The target is a cupin domain-containing protein from Minwuia.

Target sequence: MAMTEHARATADACYMIDTGAQRFRAHDTADFWPKMMAGEIEGEALVSFFRMESDFPHWEMHPEGDELFVLHSGEIKVVLEQDGAETVFRLKARQTCVIPRGAWHFAYCVAPGDLTVITFGEGTQHRAVDGAPGTAA

Starting minibinder: MRERERGWQTMPPTDFFARQAIELIEEAGLDTRTVVLTREERREFVEEVLRELGLDPEDYPEFIDLVVDAVRSILEARR

Predicted starting complex, target first:
């Protein structure tokens, strides 16, 4: 299959941001995720793309940096927990939001859509979902 | 979390592995719009995905749990 050296389909690519080299390091997603799981990381942040068709299965928290969501289509509802407070908002097509460093977050899929995620992902933690996030008191 | 497993288990890689498991479920002849699988049955498909991708499931117990739950979320959304 031809690998177009300048244009990549979002389904087939992700990018490590290597700030020391000032480079975006392109990877084939099918090859990269197993290597990442094995500890082969070169960079500080990851630009990735996925189609969101279901609710997040867990809460997530990124202790070493922010995460940026860029929603291209569909609609999601984001729940943030930080400093004892809960914030709930909708993210619609052509909107962005920052998931702050240290905030726990969860997302409902209101309508399926395509999401770009840019994450300083070192040390990411997970927490089980109890009840219905964003509906308490 | 063990050093090998800790770090970058965010939704994009979790979703990728979950979708690979969905593909295996379909290859087994099951209709992913209607099938009902136990947690252990989902785990078996997820573990096979790891093996096919060169990862030893015994090294990634927490990530497997994440992916197993993501498979359930996908299947529920397809109903």
């Amino acid at each position: 299959m031809a690998m177009t050296e300048h244009a990549r389909a979002t389904a087939d690519a992700c990018y490590m941001i290597d700030t020391g080299a000032q480079r975006f390091r392109a990877h084939d997603t099918a090859d990269f995720w197993p290597k990442m799981m094995a500890g082969e990381i070169e960079g500080e942040a990851l630009v990735s793309f996925f189609r969101m068709e279901s609710d997040f299965p867990h809460w997530e928290m990124h202790p070493e940096g922010d995460e940026l969501f860029v929603l291209h289509s569909g609609e999601i509802k984001v729940v943030l927990e930080q400093d004892g407070a809960e914030t709930v908002f909708r993210l619609k097509a052509r909107q962005t939001c920052v998931i702050p460093r240290g905030a726990w977050h969860f997302a409902y899929c209101v309508a399926p859509g395509d999401l770009t995620v840019i994450t300083f992902g070192e040390g990411t933690q997970h927490r089980a979902v109890d009840g219905a996030p964003g509906t308490a008191a | 979390m063990r050093e090998r497993e800790r770090g970058w288990q965010t939704m994009p890689p979790t979703d990728f592995f979950a979708r690979q498991a969905i593909e295996l479920i379909e290859e087994a002849g099951l209709d992913t719009r209607t099938v009902v699988l136990t947690r252990e049955e989902r785990r078996e498909f997820v573990e096979e995905v790891l093996r096919e991708l060169g990862l030893d499931p015994e090294d990634y117990p927490e990530f497997i749990d994440l992916v197993v739950d993501a498979v359930r979320s996908i299947l529920e959304a397809r109903r």

Nothing here was measured in a lab: every structure, and the verdict on every mutation, comes from computer prediction.

Does Pro13Ala cost us anything in binding to the target? No, it is predicted to gain binding. In the binder's first helix, Pro13 lies against the target's Trp33 and Met36, whereas alanine touches only Trp33. Nearby, the binder's Phe16 picks up target Thr29, while its Trp8 and Phe17 lose target Ile41 and Pro34. These exchanges do not clearly explain the gain, but removing proline's rigid ring may let the helix settle better. This design becomes the template, the best so far, on which new mutations are made.

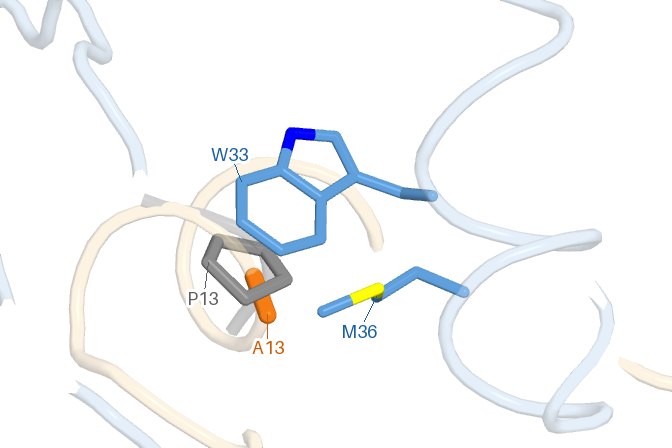
Pro13Ala beside target Trp33 and Met36, with the old side chain gray, the new one orange and target residues blue. Here and below, any dashes link polar atoms that lie close in one sampled model; the text counts only contacts that most of the models share.

What do Ala13Leu and Asp15Gln together do to complex formation? They are predicted to leave it about the same. Leucine meets the target's Trp33 as alanine did, and glutamine takes over aspartate's contact with the target's Phe50. Neither finds a new partner, and the template stays.

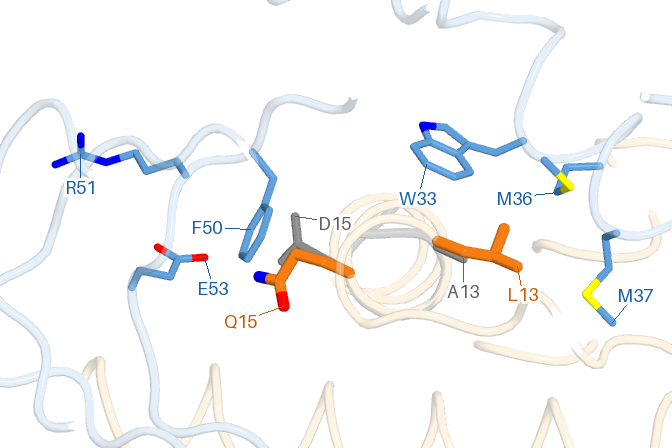
Ala13Leu and Asp15Gln with target Trp33, Met36, Met37, Phe50, Arg51 and Glu53.

Were the binder to carry Ala13Val and Leu53Met, how would it fare? Likely on par with the template. Valine reaches beyond the target's Trp33 to Met36 and Met37, while methionine, in the binder's second helix, keeps leucine's contact with target Pro34. The wider nonpolar contact brings no net gain, and neither mutation is kept.

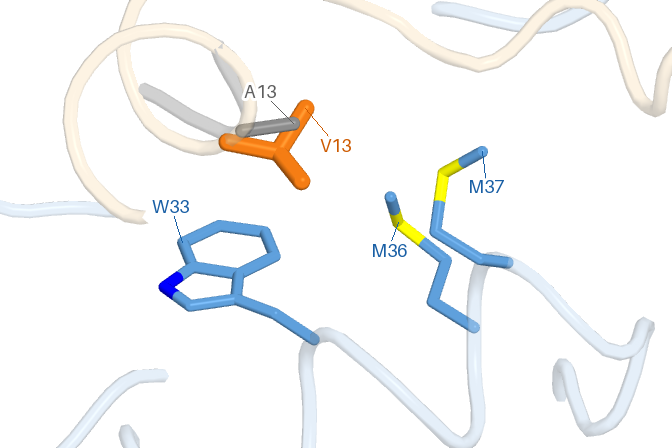
Ala13Val with target Trp33, Met36 and Met37.

Can Ala13Phe be regarded as beneficial for engaging the target? No, it is predicted to be inconsequential. The ring spans the target's Trp33, Met36 and Met37, but the binder's Phe17 loses Met37, and its Trp8 and Tyr60 lose hydrogen bonds to the target. There seems to be room for bulk here but no reward for it, so alanine stays.

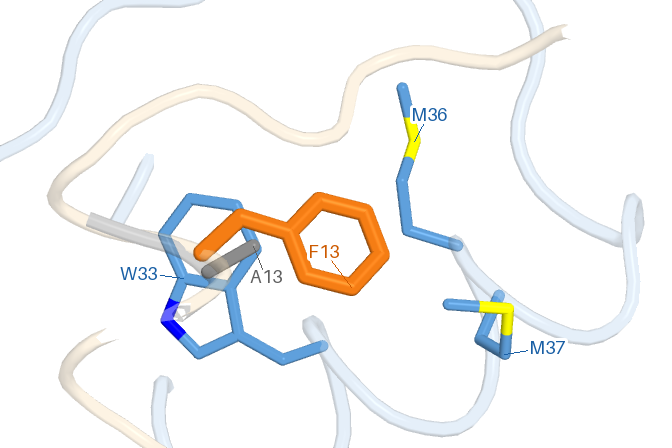
Ala13Phe with target Trp33, Met36 and Met37.

Does Phe63Trp make this a better binder? No, it is predicted to make a worse one. Either ring, in the binder's third helix, rests against the target's Met37. Elsewhere, the binder's Arg19 loses its hydrogen bond to the backbone of target Arg51, and its Ala77 leaves target Ser54. Tryptophan's bulk may tilt the binder, favoring contacts around Met37 at the expense of more distant ones. Phenylalanine is retained.

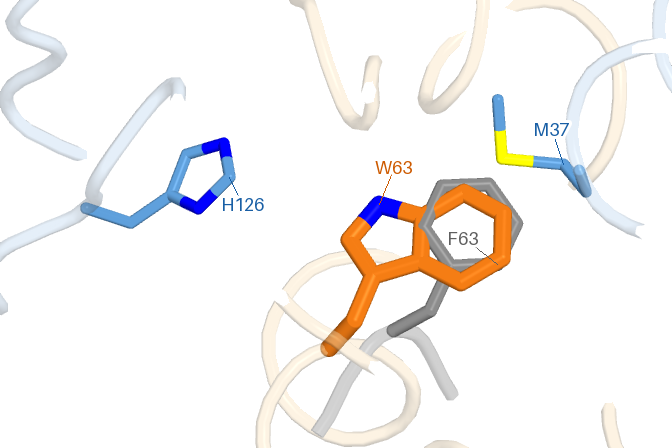
Phe63Trp with target Met37 and His126.

Does Leu55Asp cost us anything in binding? Yes, a large loss is predicted. Leu55 sits in a binder loop against the target's Pro34, and with aspartate there the binder can no longer be placed reliably on the target. New contacts therefore cannot be read, but a plausible cause is that a charged group gives up its water beside a nonpolar surface and gets nothing back. Leucine stays.

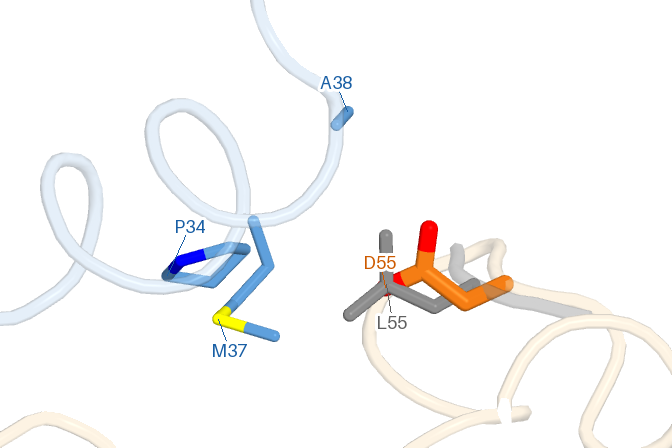
Leu55Asp, laid onto the earlier design's pose, with target Pro34, Met37 and Ala38.

What would you predict for complex formation with Phe16Leu and Phe17His? It is predicted to be disfavored. In the template, binder Phe16 covers the target's Thr29, Ala30 and Trp33, and Phe17 covers Trp33 and Met37. Leucine keeps only Thr29, and the more polar histidine only Trp33. This target helix probably suits broad, nonpolar rings, though the blame cannot be divided between the mutations. Both are dropped.

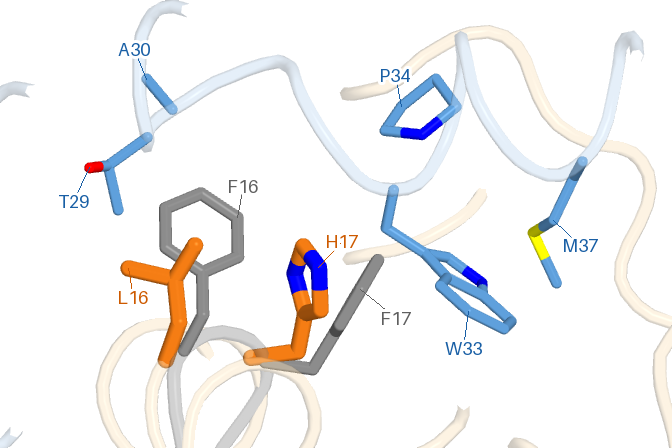
Phe16Leu and Phe17His with target Thr29, Ala30, Trp33, Pro34 and Met37.

How would a binder carrying Arg19Gln and Ile22Leu fare against the target? Likely better than the template. Arg19, in the first helix, forms a salt bridge with the target's Glu53 and a hydrogen bond to the backbone of its Arg51. Glutamine replaces these with a hydrogen bond to Glu53, while position 22 has no steady target contact before or after.

The binder's Ser73 now hydrogen-bonds to target Ser54 and the backbone of Asp55, and its Pro12 reaches target Val117. A shorter residue at 19 may let the third helix approach, or leucine may adjust the binder's own fold. Neither is tested alone, and both enter the template.

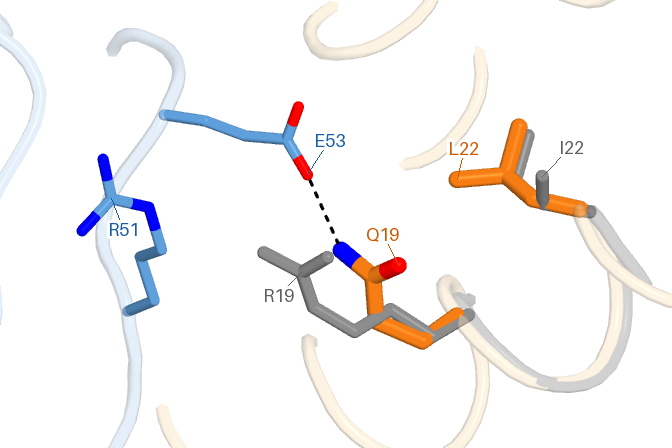
Arg19Gln and Ile22Leu with target Arg51 and Glu53.

Is Glu5Asp beneficial for engaging the target? No, it is predicted to be immaterial. Neither acid, in the binder's opening loop, makes steady contact with the target. The hydrogen bond from binder Trp8 to target Glu122 disappears without evident cost, and the template is unchanged.

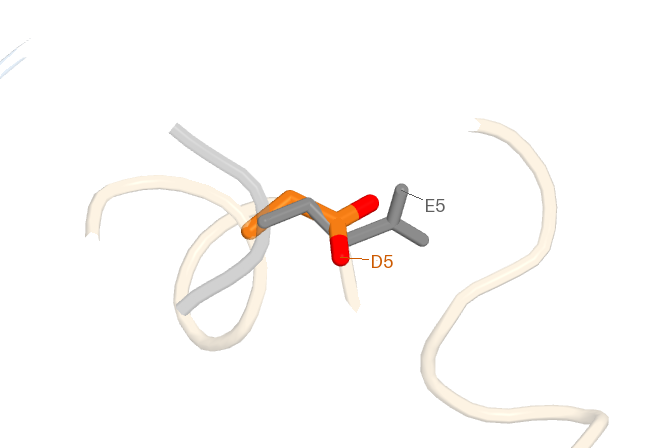
Glu5Asp, with no target residue close enough to be drawn.

Do Arg4Lys and Asp65Glu make a better binder? No, it is predicted to be no different. Binder Arg4 rests on the target's Ala38, whereas lysine only grazes Met37. In the third helix, either acid at 65 merely brushes target His58. Both swaps preserve charge at the fringe of the interface, and neither is kept.

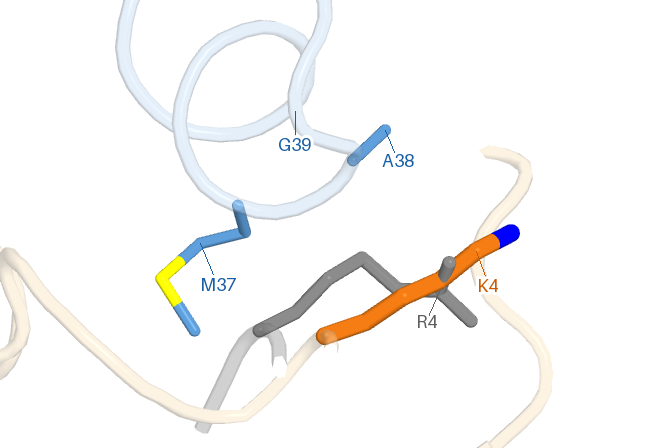
Arg4Lys with target Met37, Ala38 and Gly39.

Does Met11Gln cost us anything in binding? No, binding is predicted to hold. At the start of the first helix, Met11 lies against the target's Phe50, Phe56 and Pro57. Glutamine loses Pro57 but keeps both rings, along with the backbone hydrogen bond to target Glu60. A side chain of similar length seems sufficient, even with a polar tip. Methionine stays.

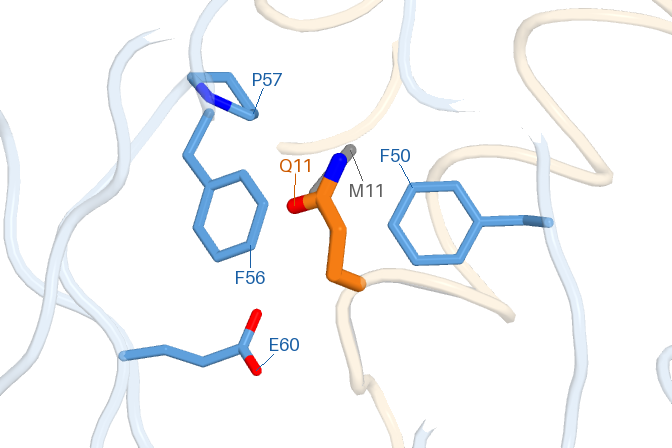
Met11Gln with target Phe50, Phe56, Pro57 and Glu60.

What does Arg4Lys alone do to complex formation? It is predicted to leave it unaffected. Again, contact with the target's Ala38 gives way to a faint touch on Met37. This suggests that the earlier pairing with Asp65Glu was not hiding a gain and a loss that cancelled. The template keeps arginine.

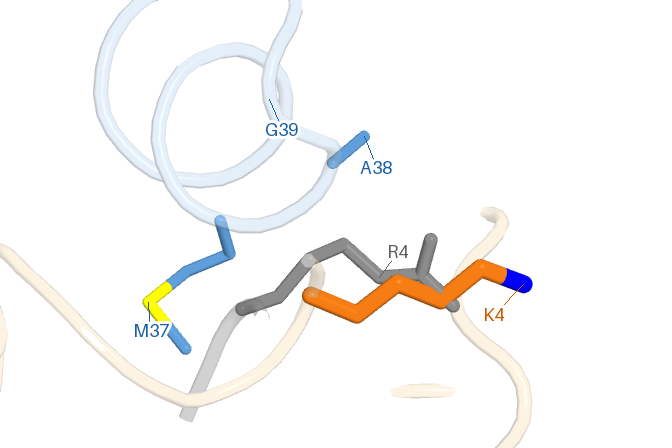
Arg4Lys with target Met37, Ala38 and Gly39.

Were the binder to carry Ala70Ser, how would it fare? Likely level with the template. Ala70, in the third helix, sits against the target's Pro57, which serine hardly reaches. The added hydroxyl finds no hydrogen-bond partner on the target, and the weakened contact appears to matter little. Alanine remains.

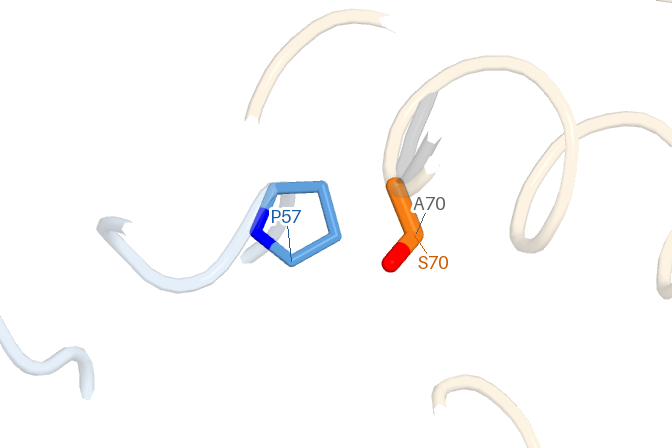
Ala70Ser with target Pro57.

Can Asp69Glu be counted as beneficial? No, its predicted effect is negligible. Asp69, also in the third helix, touches and hydrogen-bonds to the target's His58. The longer glutamate loses that bond but lies against both Pro57 and His58, perhaps an even trade. It is not carried forward.

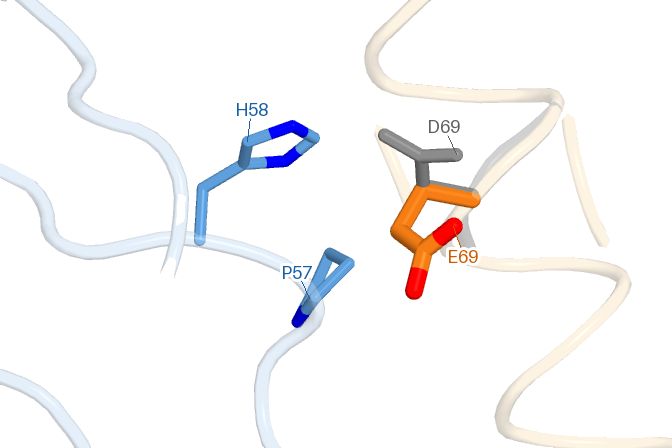
Asp69Glu with target Pro57 and His58.

Does Phe63Thr make this a better binder? No, it is expected to perform about the same. Threonine still meets the target's Met37 despite being much smaller, and the binder's Arg6 gains a salt bridge with target Glu122. An aromatic ring at 63 appears unnecessary, but with no gain the template stands.

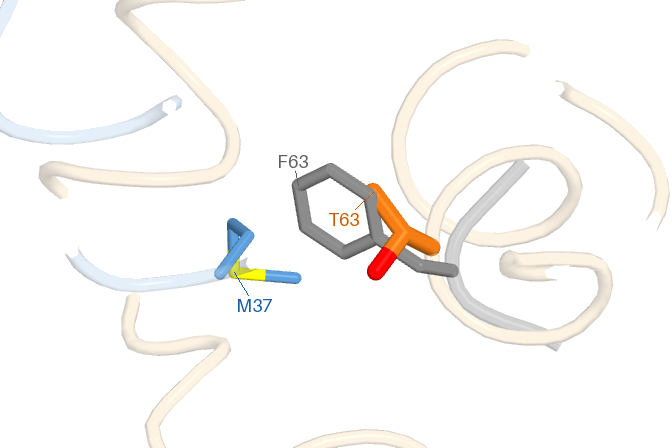
Phe63Thr with target Met37.

Does Phe63Glu cost us anything in binding? No cost is predicted. Glutamate keeps the contact with the target's Met37, though the binder's Gln9 loses its own and Tyr60 loses its hydrogen bond to the Met37 backbone. The nonpolar stem may serve for contact while the charged tip stays in water, which the shorter aspartate at 55 perhaps could not manage. The mutation is not kept.

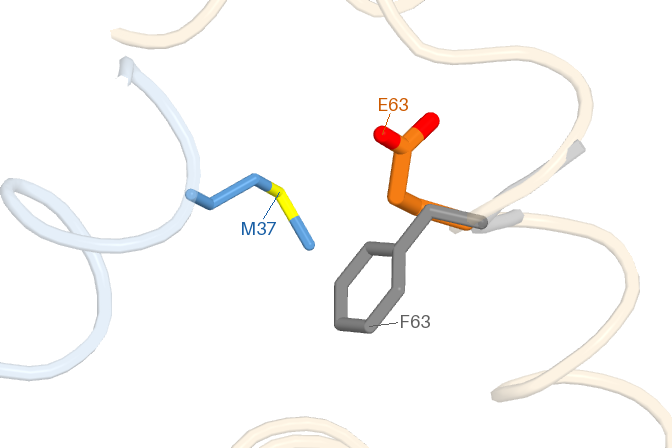
Phe63Glu with target Met37.

What would you predict for complex formation with Ala13Leu alone? It is predicted to be about as favorable as before. Leucine adds the target's Met36 to alanine's contact with Trp33, and binder Thr10 reaches target Thr119. Since alanine, valine, leucine and phenylalanine perform alike, the first round's gain probably came from removing proline. Alanine stays.

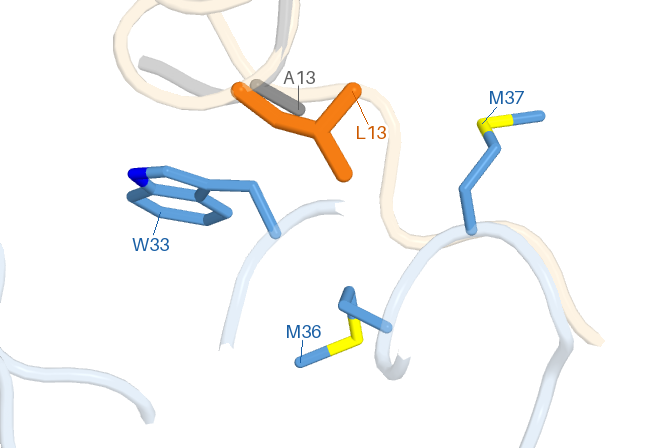
Ala13Leu with target Trp33, Met36 and Met37.

How would the binder fare with Phe63Ile? Likely on par with the template. Isoleucine only skims the target's Met37, and the binder's Gln9 and Tyr60 again lose interactions with that residue. Of the replacements tried at 63, only the one larger than phenylalanine hurts, which suggests a limit on size. The template is unchanged.

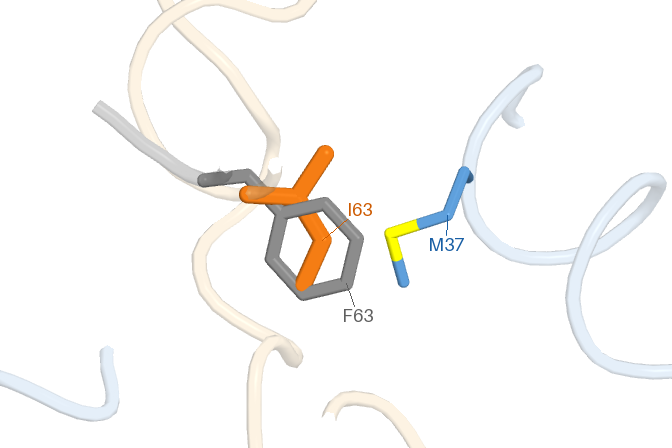
Phe63Ile with target Met37.

The best design overall carries Pro13Ala, Arg19Gln and Ile22Leu. It is predicted to bind far better than the starting design, with a confidently modelled interface.

Final sequence: MRERERGWQTMPATDFFAQQALELIEEAGLDTRTVVLTREERREFVEEVLRELGLDPEDYPEFIDLVVDAVRSILEARR

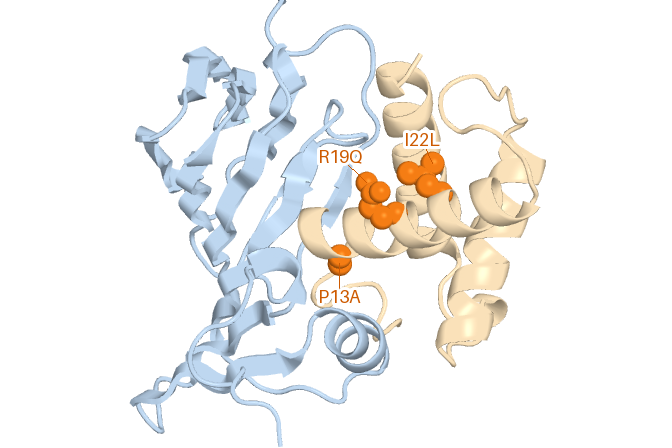
The whole final complex, with the target pale blue, the binder pale orange and side chains that differ from the start as orange spheres.

The predictions favor a binder that covers the target's Trp33, Pro34 and Met37 with nonpolar side chains: phenylalanines at binder positions 16 and 17, and leucine at 55. Alanine is enough at 13. Glutamine at 19 with leucine at 22 is favored as a pair, accompanied by hydrogen bonds from binder Gln19 and Ser73 to the target's Glu53 to Asp55 loop.

In the modelled complex, binder Trp8 also nestles among target Met16, Met36 and Leu46, binder Pro12 lies against target Trp33 and Phe50, and the backbone of binder residues 7, 9 and 11 forms hydrogen bonds to the target. Positions 7, 8, 9 and 12 are never mutated, so their needs remain untested.

Conservative swaps are tolerated at binder positions 4, 5, 65, 69 and 70, as are glutamine at 11 and smaller residues at 63. The predictions argue against proline at 13, tryptophan at 63, replacing the rings at 16 and 17 with leucine and histidine, and above all aspartate at 55.